Client: How does a small helical binder grip a site where greasy side chains and exposed loop backbone lie between acids and arginines? The target is a type II secretion system protein from an unclassified Roseateles, possibly just one domain of it.

The target sequence is: MLGLLALLGFGLSMAGPAWRDQVQRERETEWLRIGTLYAQALDSYVQSAPGSMTQPPAQLDDLLLDTRFIGVRRHLRQTYTDPLQPTLPWQLLRDEEGRIVGVFSSFEATPFLTQPPAGSRVQWRPQGSGYSRWAFVVAALPTNPSASIR

The starting minibinder, 88 residues long, is: SVEELKNIMLKVFDEYTPKRLDKLEKELKEDEKEGKLSKKQVKSLLKKAKKQYKKKKKAMKSAFKNGNFTKEELKAILEEQKEELESV

This is the structural model for those sequences.
Amino acid sequence: MLGLLALLGFGLSMAGPAWRDQVQRERETEWLRIGTLYAQALDSYVQSAPGSMTQPPAQLDDLLLDTRFIGVRRHLRQTYTDPLQPTLPWQLLRDEEGRIVGVFSSFEATPFLTQPPAGSRVQWRPQGSGYSRWAFVVAALPTNPSASIR
Amino acid sequence: SVEELKNIMLKVFDEYTPKRLDKLEKELKEDEKEGKLSKKQVKSLLKKAKKQYKKKKKAMKSAFKNGNFTKEELKAILEEQKEELESV
């Protein structure tokens, strides 16, 4: 009995830091997934604008039900909290008019992320700290192809 | 004619909006069943959609009364309206 308890206690001691890193890695994976969903929903909202007026939404609820169309549209099926801080909301990037152009986490821990993974929408920012330096932003409108011939 | 196109646009709106609201309600209730939305959110979103359809009909009637539309303009708008109302 005592030898088994000592072995379990020793093993739990050694697993503590690895456990925190594993939890953070799993949450970072979800952060990449959910953040990318928000960036894609923002793209859908901007690119779907009626007529030629393309503006980002004023509030996140406009992604749940976009009333700009006769038929109303949905760009997102639910809201999500910050996966790195599950009890907290995502932070919002806004343009000069107050329109939402992106989302980011306020989690101060050092990210495991060092570069944007393939298929993610995460972009590095010169401002912030920890995860707030990494944001998921609406894609820029396509540039004029004749001005940027490959 | 211009007046006939205006009447068709209102008729299309009235025919399809109940169908669109039924589809939306089913989708919102499925999202609630899956835990994606609360009952309060479903009720609020559906109420918002109904209010917006009423507002859009009123705005369309006002635009028809106060605006000068060509036949070509109304025809283009009607096609866009049909595509939007039929798409989902």

Consultant: It has to cover the greasy parts while leaving the polar groups with partners or water. Every structure here is computed, and each verdict on binding comes from assessing those models rather than from a measurement.

The target offers D61, D62, L64 and L65 around a helix end, a loop running through T67, F69, I70, G71 and V72, and then R73, R74, R77 and Q78. All replacements are in the binder, whose starting design is the current lead.

Client: What happens with L37V and L45F?

Consultant: The pair is predicted to diminish binding. Binder L37, in a loop, only grazes target R74, R77 and Q78, and valine's contacts are just as faint. In helix 2, L45 rests against target L64 and L65, and phenylalanine also reaches D61. Binder K48, however, loses its salt bridge to target D62, and a hydrogen bond to the target's T67 backbone passes from binder K56 to Q52. The ring may unsettle its neighbours, though valine could also be responsible.

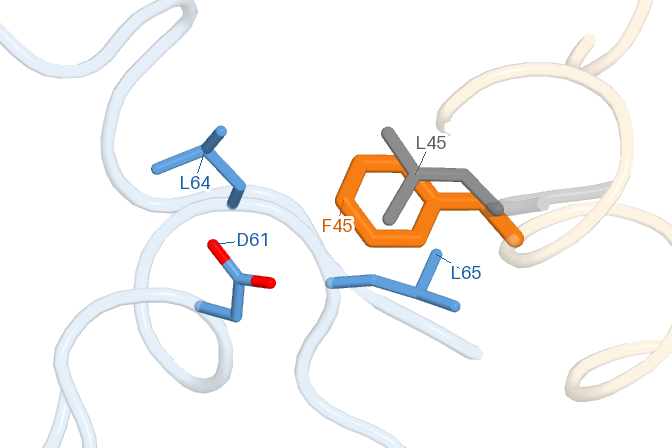
L45F beside target D61, L64 and L65, with the old side chain gray, the new one orange and target residues blue. These views use one predicted model apiece and draw its polar contacts as dashes; a bond that most other predictions lack is treated as absent in the text.

Client: And L24Y with E27F, both in helix 1?

Consultant: Computed binding goes down sharply. In the current lead, L24 touches target L65 and E27 forms a salt bridge with target R77. The candidate has no reliable placement, so its contacts are unknown. Two new rings may crowd this face, and a charge pair is removed, but the effects cannot be separated.

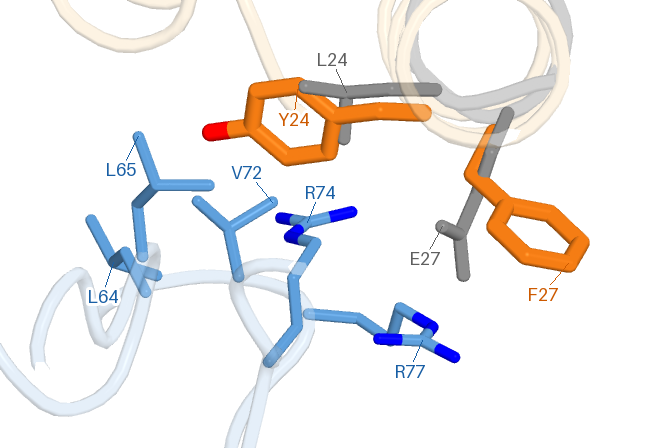
E27F and L24Y laid onto the earlier design's pose, near target L64, L65, V72, R74 and R77.

Client: How about E27S and L85F?

Consultant: The prediction is essentially unchanged. Serine gives up the salt bridge to target R77 but hydrogen-bonds to R74. In helix 3, phenylalanine meets target I70 as leucine does, while binder Y53 loses touch with target G71. The E27 salt bridge looks dispensable, at least in this combination.

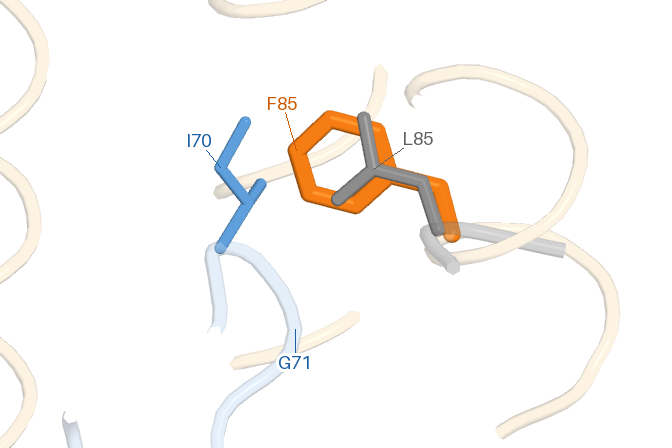
L85F next to target I70 and G71.

Client: What do L45E and E84L do?

Consultant: They are expected to hurt badly, and the model cannot settle on a bound arrangement. L45E puts a charge where leucine covers target L64 and L65, close to the target's acids. L84 cannot make the salt bridge to target R73 that E84 forms while lying along F69, I70 and G71. Either mismatch could account for the loss.

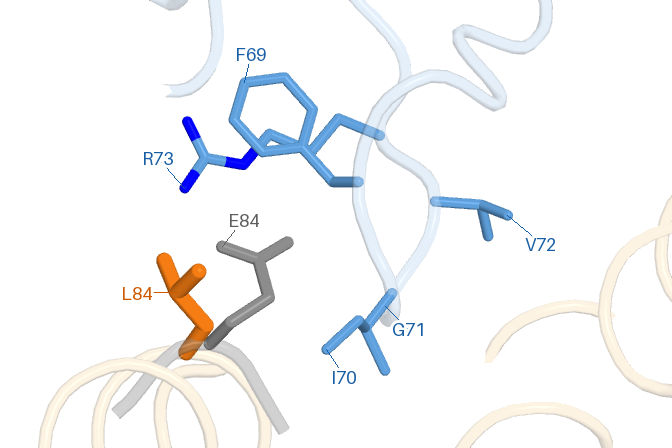
E84L laid onto the earlier design's pose, by target F69, I70, G71, V72 and R73.

Client: Take R20Q together with D31W.

Consultant: That candidate comes out far behind in the prediction, with no dependable pose. In helix 1 of the current lead, R20 hydrogen-bonds to the backbone of target V72, and D31 pairs with target R74 and touches R77. Glutamine has less reach than arginine, and tryptophan is bulky and uncharged, so both polar links may suffer.

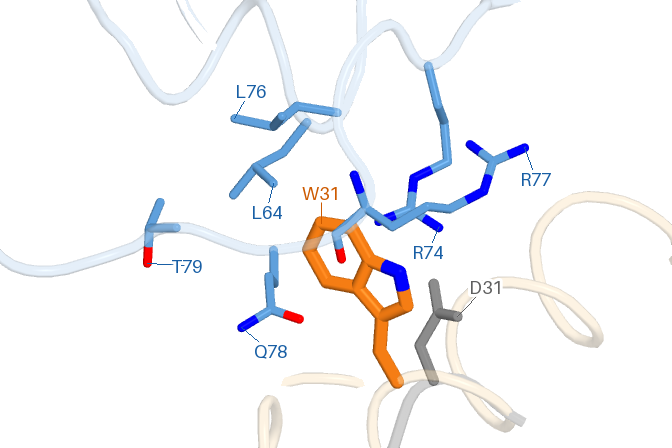
D31W laid onto the earlier design's pose, among target L64, R74, L76, R77, Q78 and T79.

Client: What about F13W alone?

Consultant: Computed binding stays about level. Both rings, projecting from helix 1, lie against target I70. The larger one seems to fit but finds no new partner.

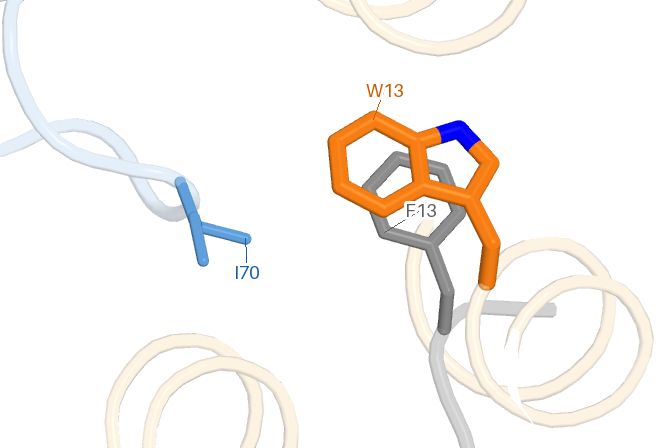
F13W beside target I70.

Client: Suppose L37V is paired with E84F.

Consultant: This is predicted to diminish binding, and the binder's position becomes uncertain. Phenylalanine cannot replace E84's charge pairing with target R73, and valine shortens the loop residue near target R74, R77 and Q78. Both candidates lacking E84 fall behind, but so do both carrying L37V, so the cause remains open.

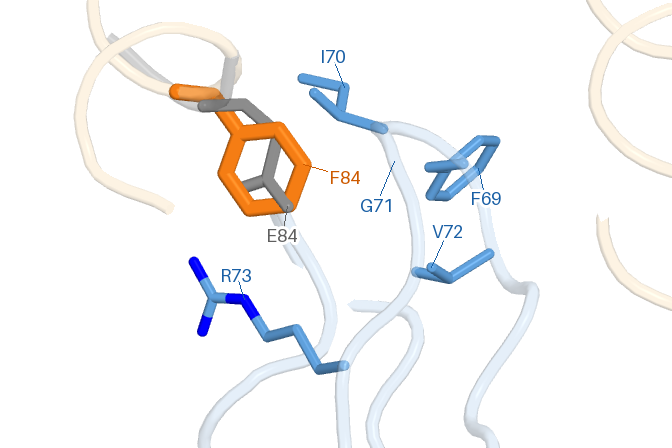
E84F near target F69, I70, G71, V72 and R73.

Client: And L37F with L45K?

Consultant: Computed binding drops steeply, and no trustworthy complex emerges. Lysine brings a charge to the target's L64 and L65, while phenylalanine adds bulk to the binder's loop. With either charge at position 45 the candidate fares much worse, which suggests a nonpolar site, although each has a companion replacement.

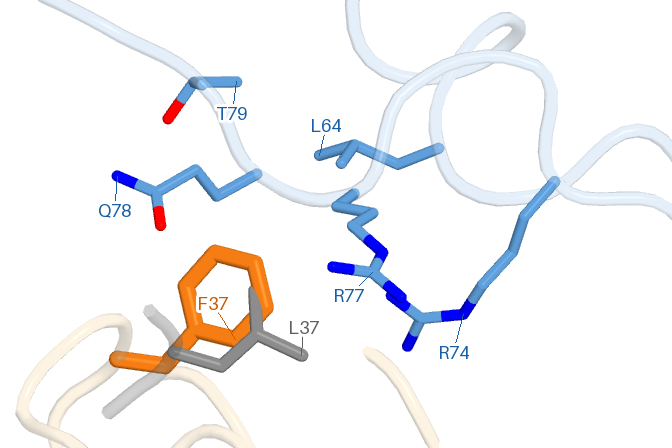
L37F near target L64, R74, R77, Q78 and T79.

Client: What comes of F69M and Q81I?

Consultant: They are predicted to boost binding, and this candidate becomes the current lead. Binder position 69, in a loop, has no consistent target contact with either side chain. Position 81, in helix 3, touches target I70 before and after, while binder L85 loses that contact. Isoleucine plausibly suits the greasy I70 better than a polar amide does, but methionine could contribute through the binder's own fold.

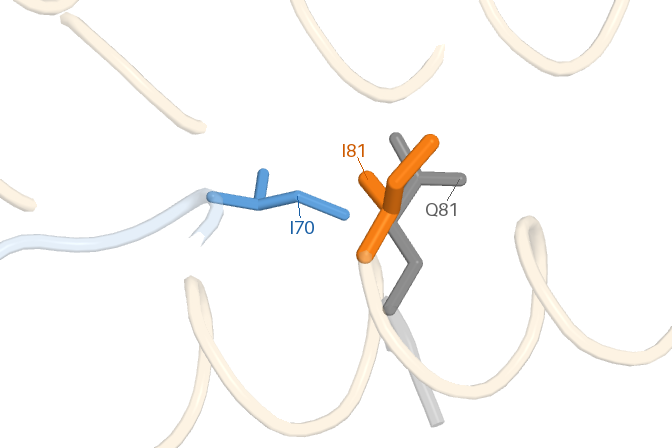
Q81I beside target I70.

Client: What does L37D do by itself?

Consultant: It is expected to hurt severely, leaving the docking unresolved. An acid might seem suited to target R74 and R77, but leucine only brushes them, and those weak contacts do not explain the loss. L37 may instead support the binder's loop and adjoining helices, which would fit the setbacks with valine and phenylalanine too.

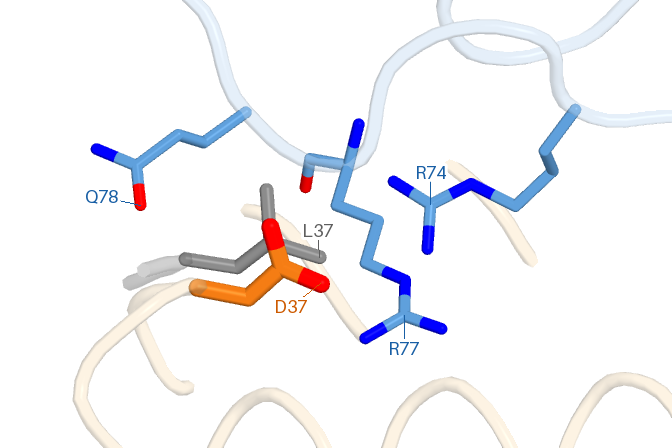
L37D near target R74, R77 and Q78.

Client: How do L24W and L37A fare?

Consultant: They fall far behind in the prediction, again without a credible pose. Tryptophan is much larger than the leucine that meets target L65, and alanine removes most of the side chain at 37. Crowding at 24 would agree with the tyrosine candidate, but lost loop support could be enough.

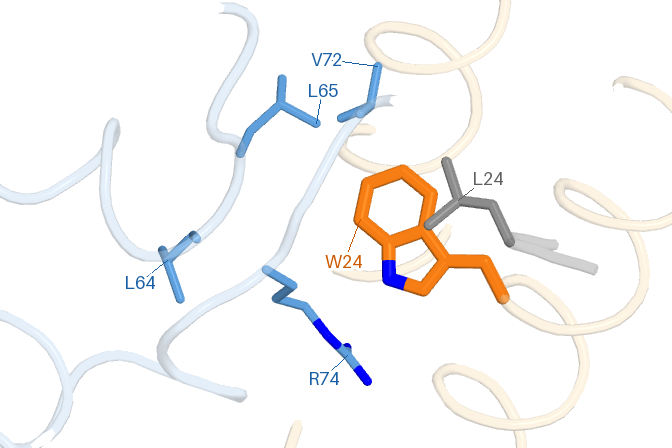
L24W near target L64, L65, V72 and R74.

Client: Now consider Y53F and E83A.

Consultant: Computed binding goes up, so both join F69M and Q81I in the current lead. In the preceding lead, Y53 of helix 2 touches target G71 and V72 and hydrogen-bonds to the V72 backbone. Phenylalanine keeps only the V72 contact, while binder R20 gains contact with target G71 and a hydrogen bond to its backbone. Removing the hydroxyl may let R20 sit better. Position 83 has no regular target contact, but alanine could favor helix 3, so neither replacement gets sole credit.

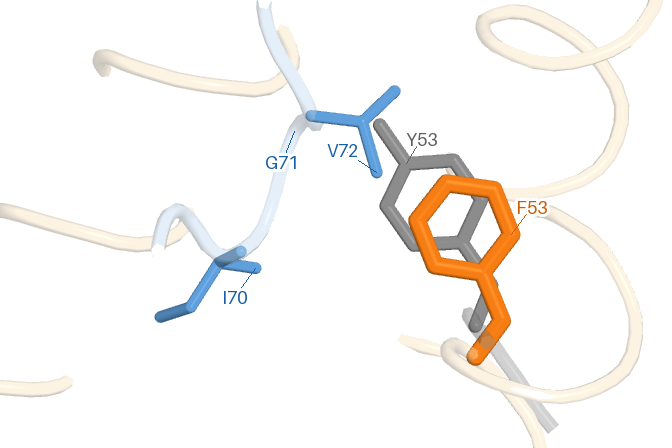
Y53F beside target I70, G71 and V72.

Client: What about K48Y and E80D?

Consultant: The prediction shows no real difference. Tyrosine in helix 2 keeps contact with target T67 but gives up L65 and the D62 salt bridge. The shorter aspartate in helix 3 hardly reaches target I70, and binder R20 shifts from target G71 to V72. The contacts do not explain why these losses cost so little, but the D62 bridge appears optional.

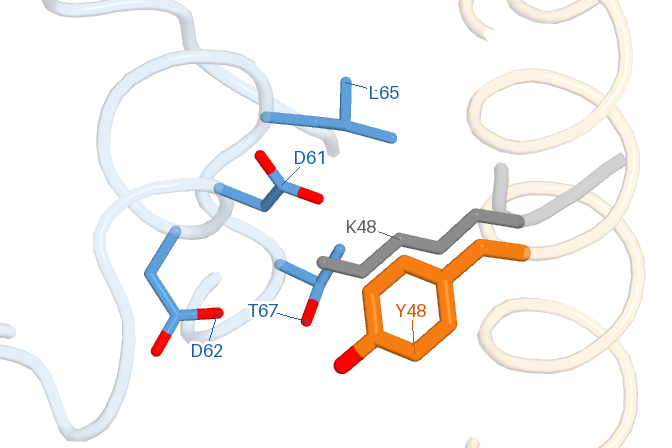
K48Y near target D61, D62, L65 and T67.

Client: And Q52K?

Consultant: It is predicted to boost binding, and it is carried into the current lead. Glutamine and lysine both lean on target T67 from helix 2. The differences lie nearby: binder K56 gains hydrogen bonds to the backbone of target I70 and G71, while binder R20 trades its G71 interactions for contact with V72. The replacement stands alone, so the gain is its own, perhaps because it helps K56 settle against the loop's carbonyl oxygens.

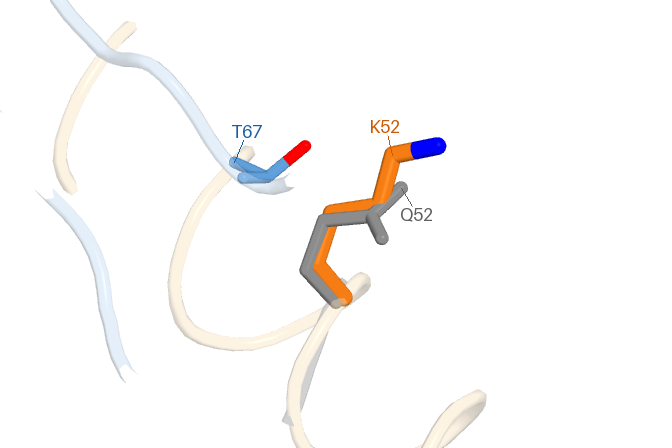
Q52K beside target T67.

Client: What happens with S62E and K82M?

Consultant: Computed binding holds roughly steady, and the current lead stays. Binder positions 62, in helix 2, and 82, in helix 3, make no lasting target contact before or after, which probably explains the indifference.

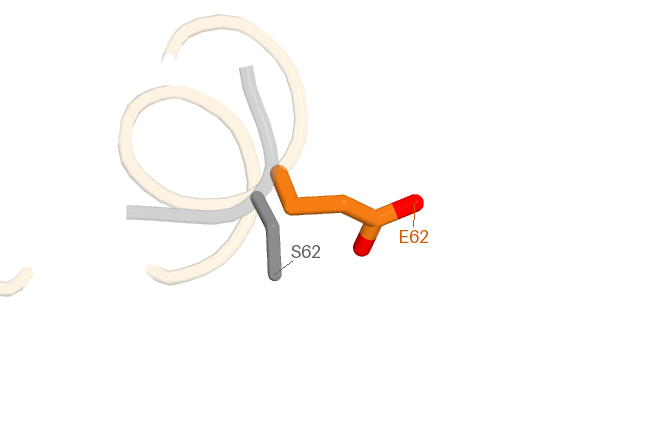
S62E, with no target residue close enough to be drawn.

Client: How does K36E turn out?

Consultant: It is predicted to diminish binding greatly. K36, in the binder's loop, lies against target R77 and Q78, despite sharing a positive charge with R77. Glutamate removes that repulsion but touches only Q78, which binder L37 now meets as well. Losing the R77 contact may matter, as may adding an acid near binder D31 and E34, but the contacts do not fully explain so large a drop.

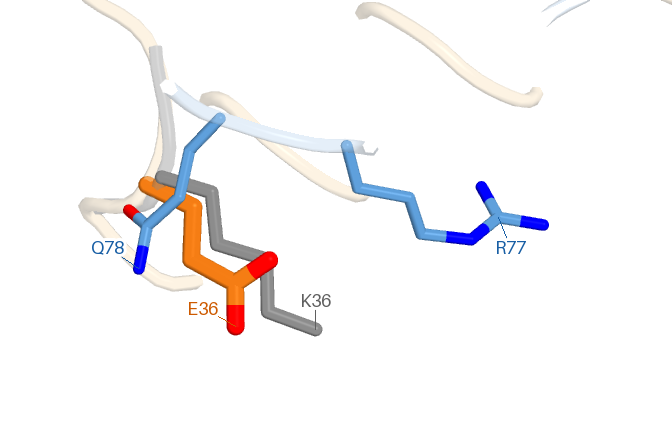
K36E beside target R77 and Q78.

Client: Which design is best overall?

Consultant: The one carrying Q52K, Y53F, F69M, Q81I and E83A. It comes out far ahead of the start in the prediction, and its interface is modelled with confidence.

Its sequence is: SVEELKNIMLKVFDEYTPKRLDKLEKELKEDEKEGKLSKKQVKSLLKKAKKKFKKKKKAMKSAFKNGNMTKEELKAILEEIKAELESV

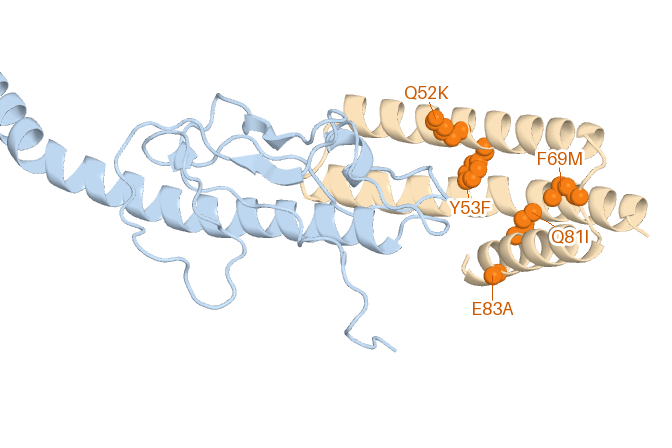
The whole final complex, with the target pale blue, the binder pale orange and the side chains that differ from the start as orange spheres.

Client: So what does this target want from a binder?

Consultant: The predictions favor nonpolar cover for the target's greasy residues, with long, positively charged side chains bonding to its loop backbone. Binder F13 and I81 meet target I70, flanked by E80 and E84, and F53 lies over target G71 and V72. Binder K56 and R20 supply the backbone hydrogen bonds, with K52 resting on target T67. Binder L24 and L45 cover target L65 and L64. At the arginine end, binder L28 touches target R74, D31 pairs with R74 and R77, and E34 pairs with R77.

They also favor keeping binder K36 and L37, since an acid at either position is expected to hurt greatly, even with arginines nearby. On weaker evidence from paired replacements, they disfavor large rings at 24, a ring or charge at 45, and giving up R20, D31 or E84. Binder positions 13, 27, 48 and 85 look more forgiving, though none of the replacements there brings a predicted gain.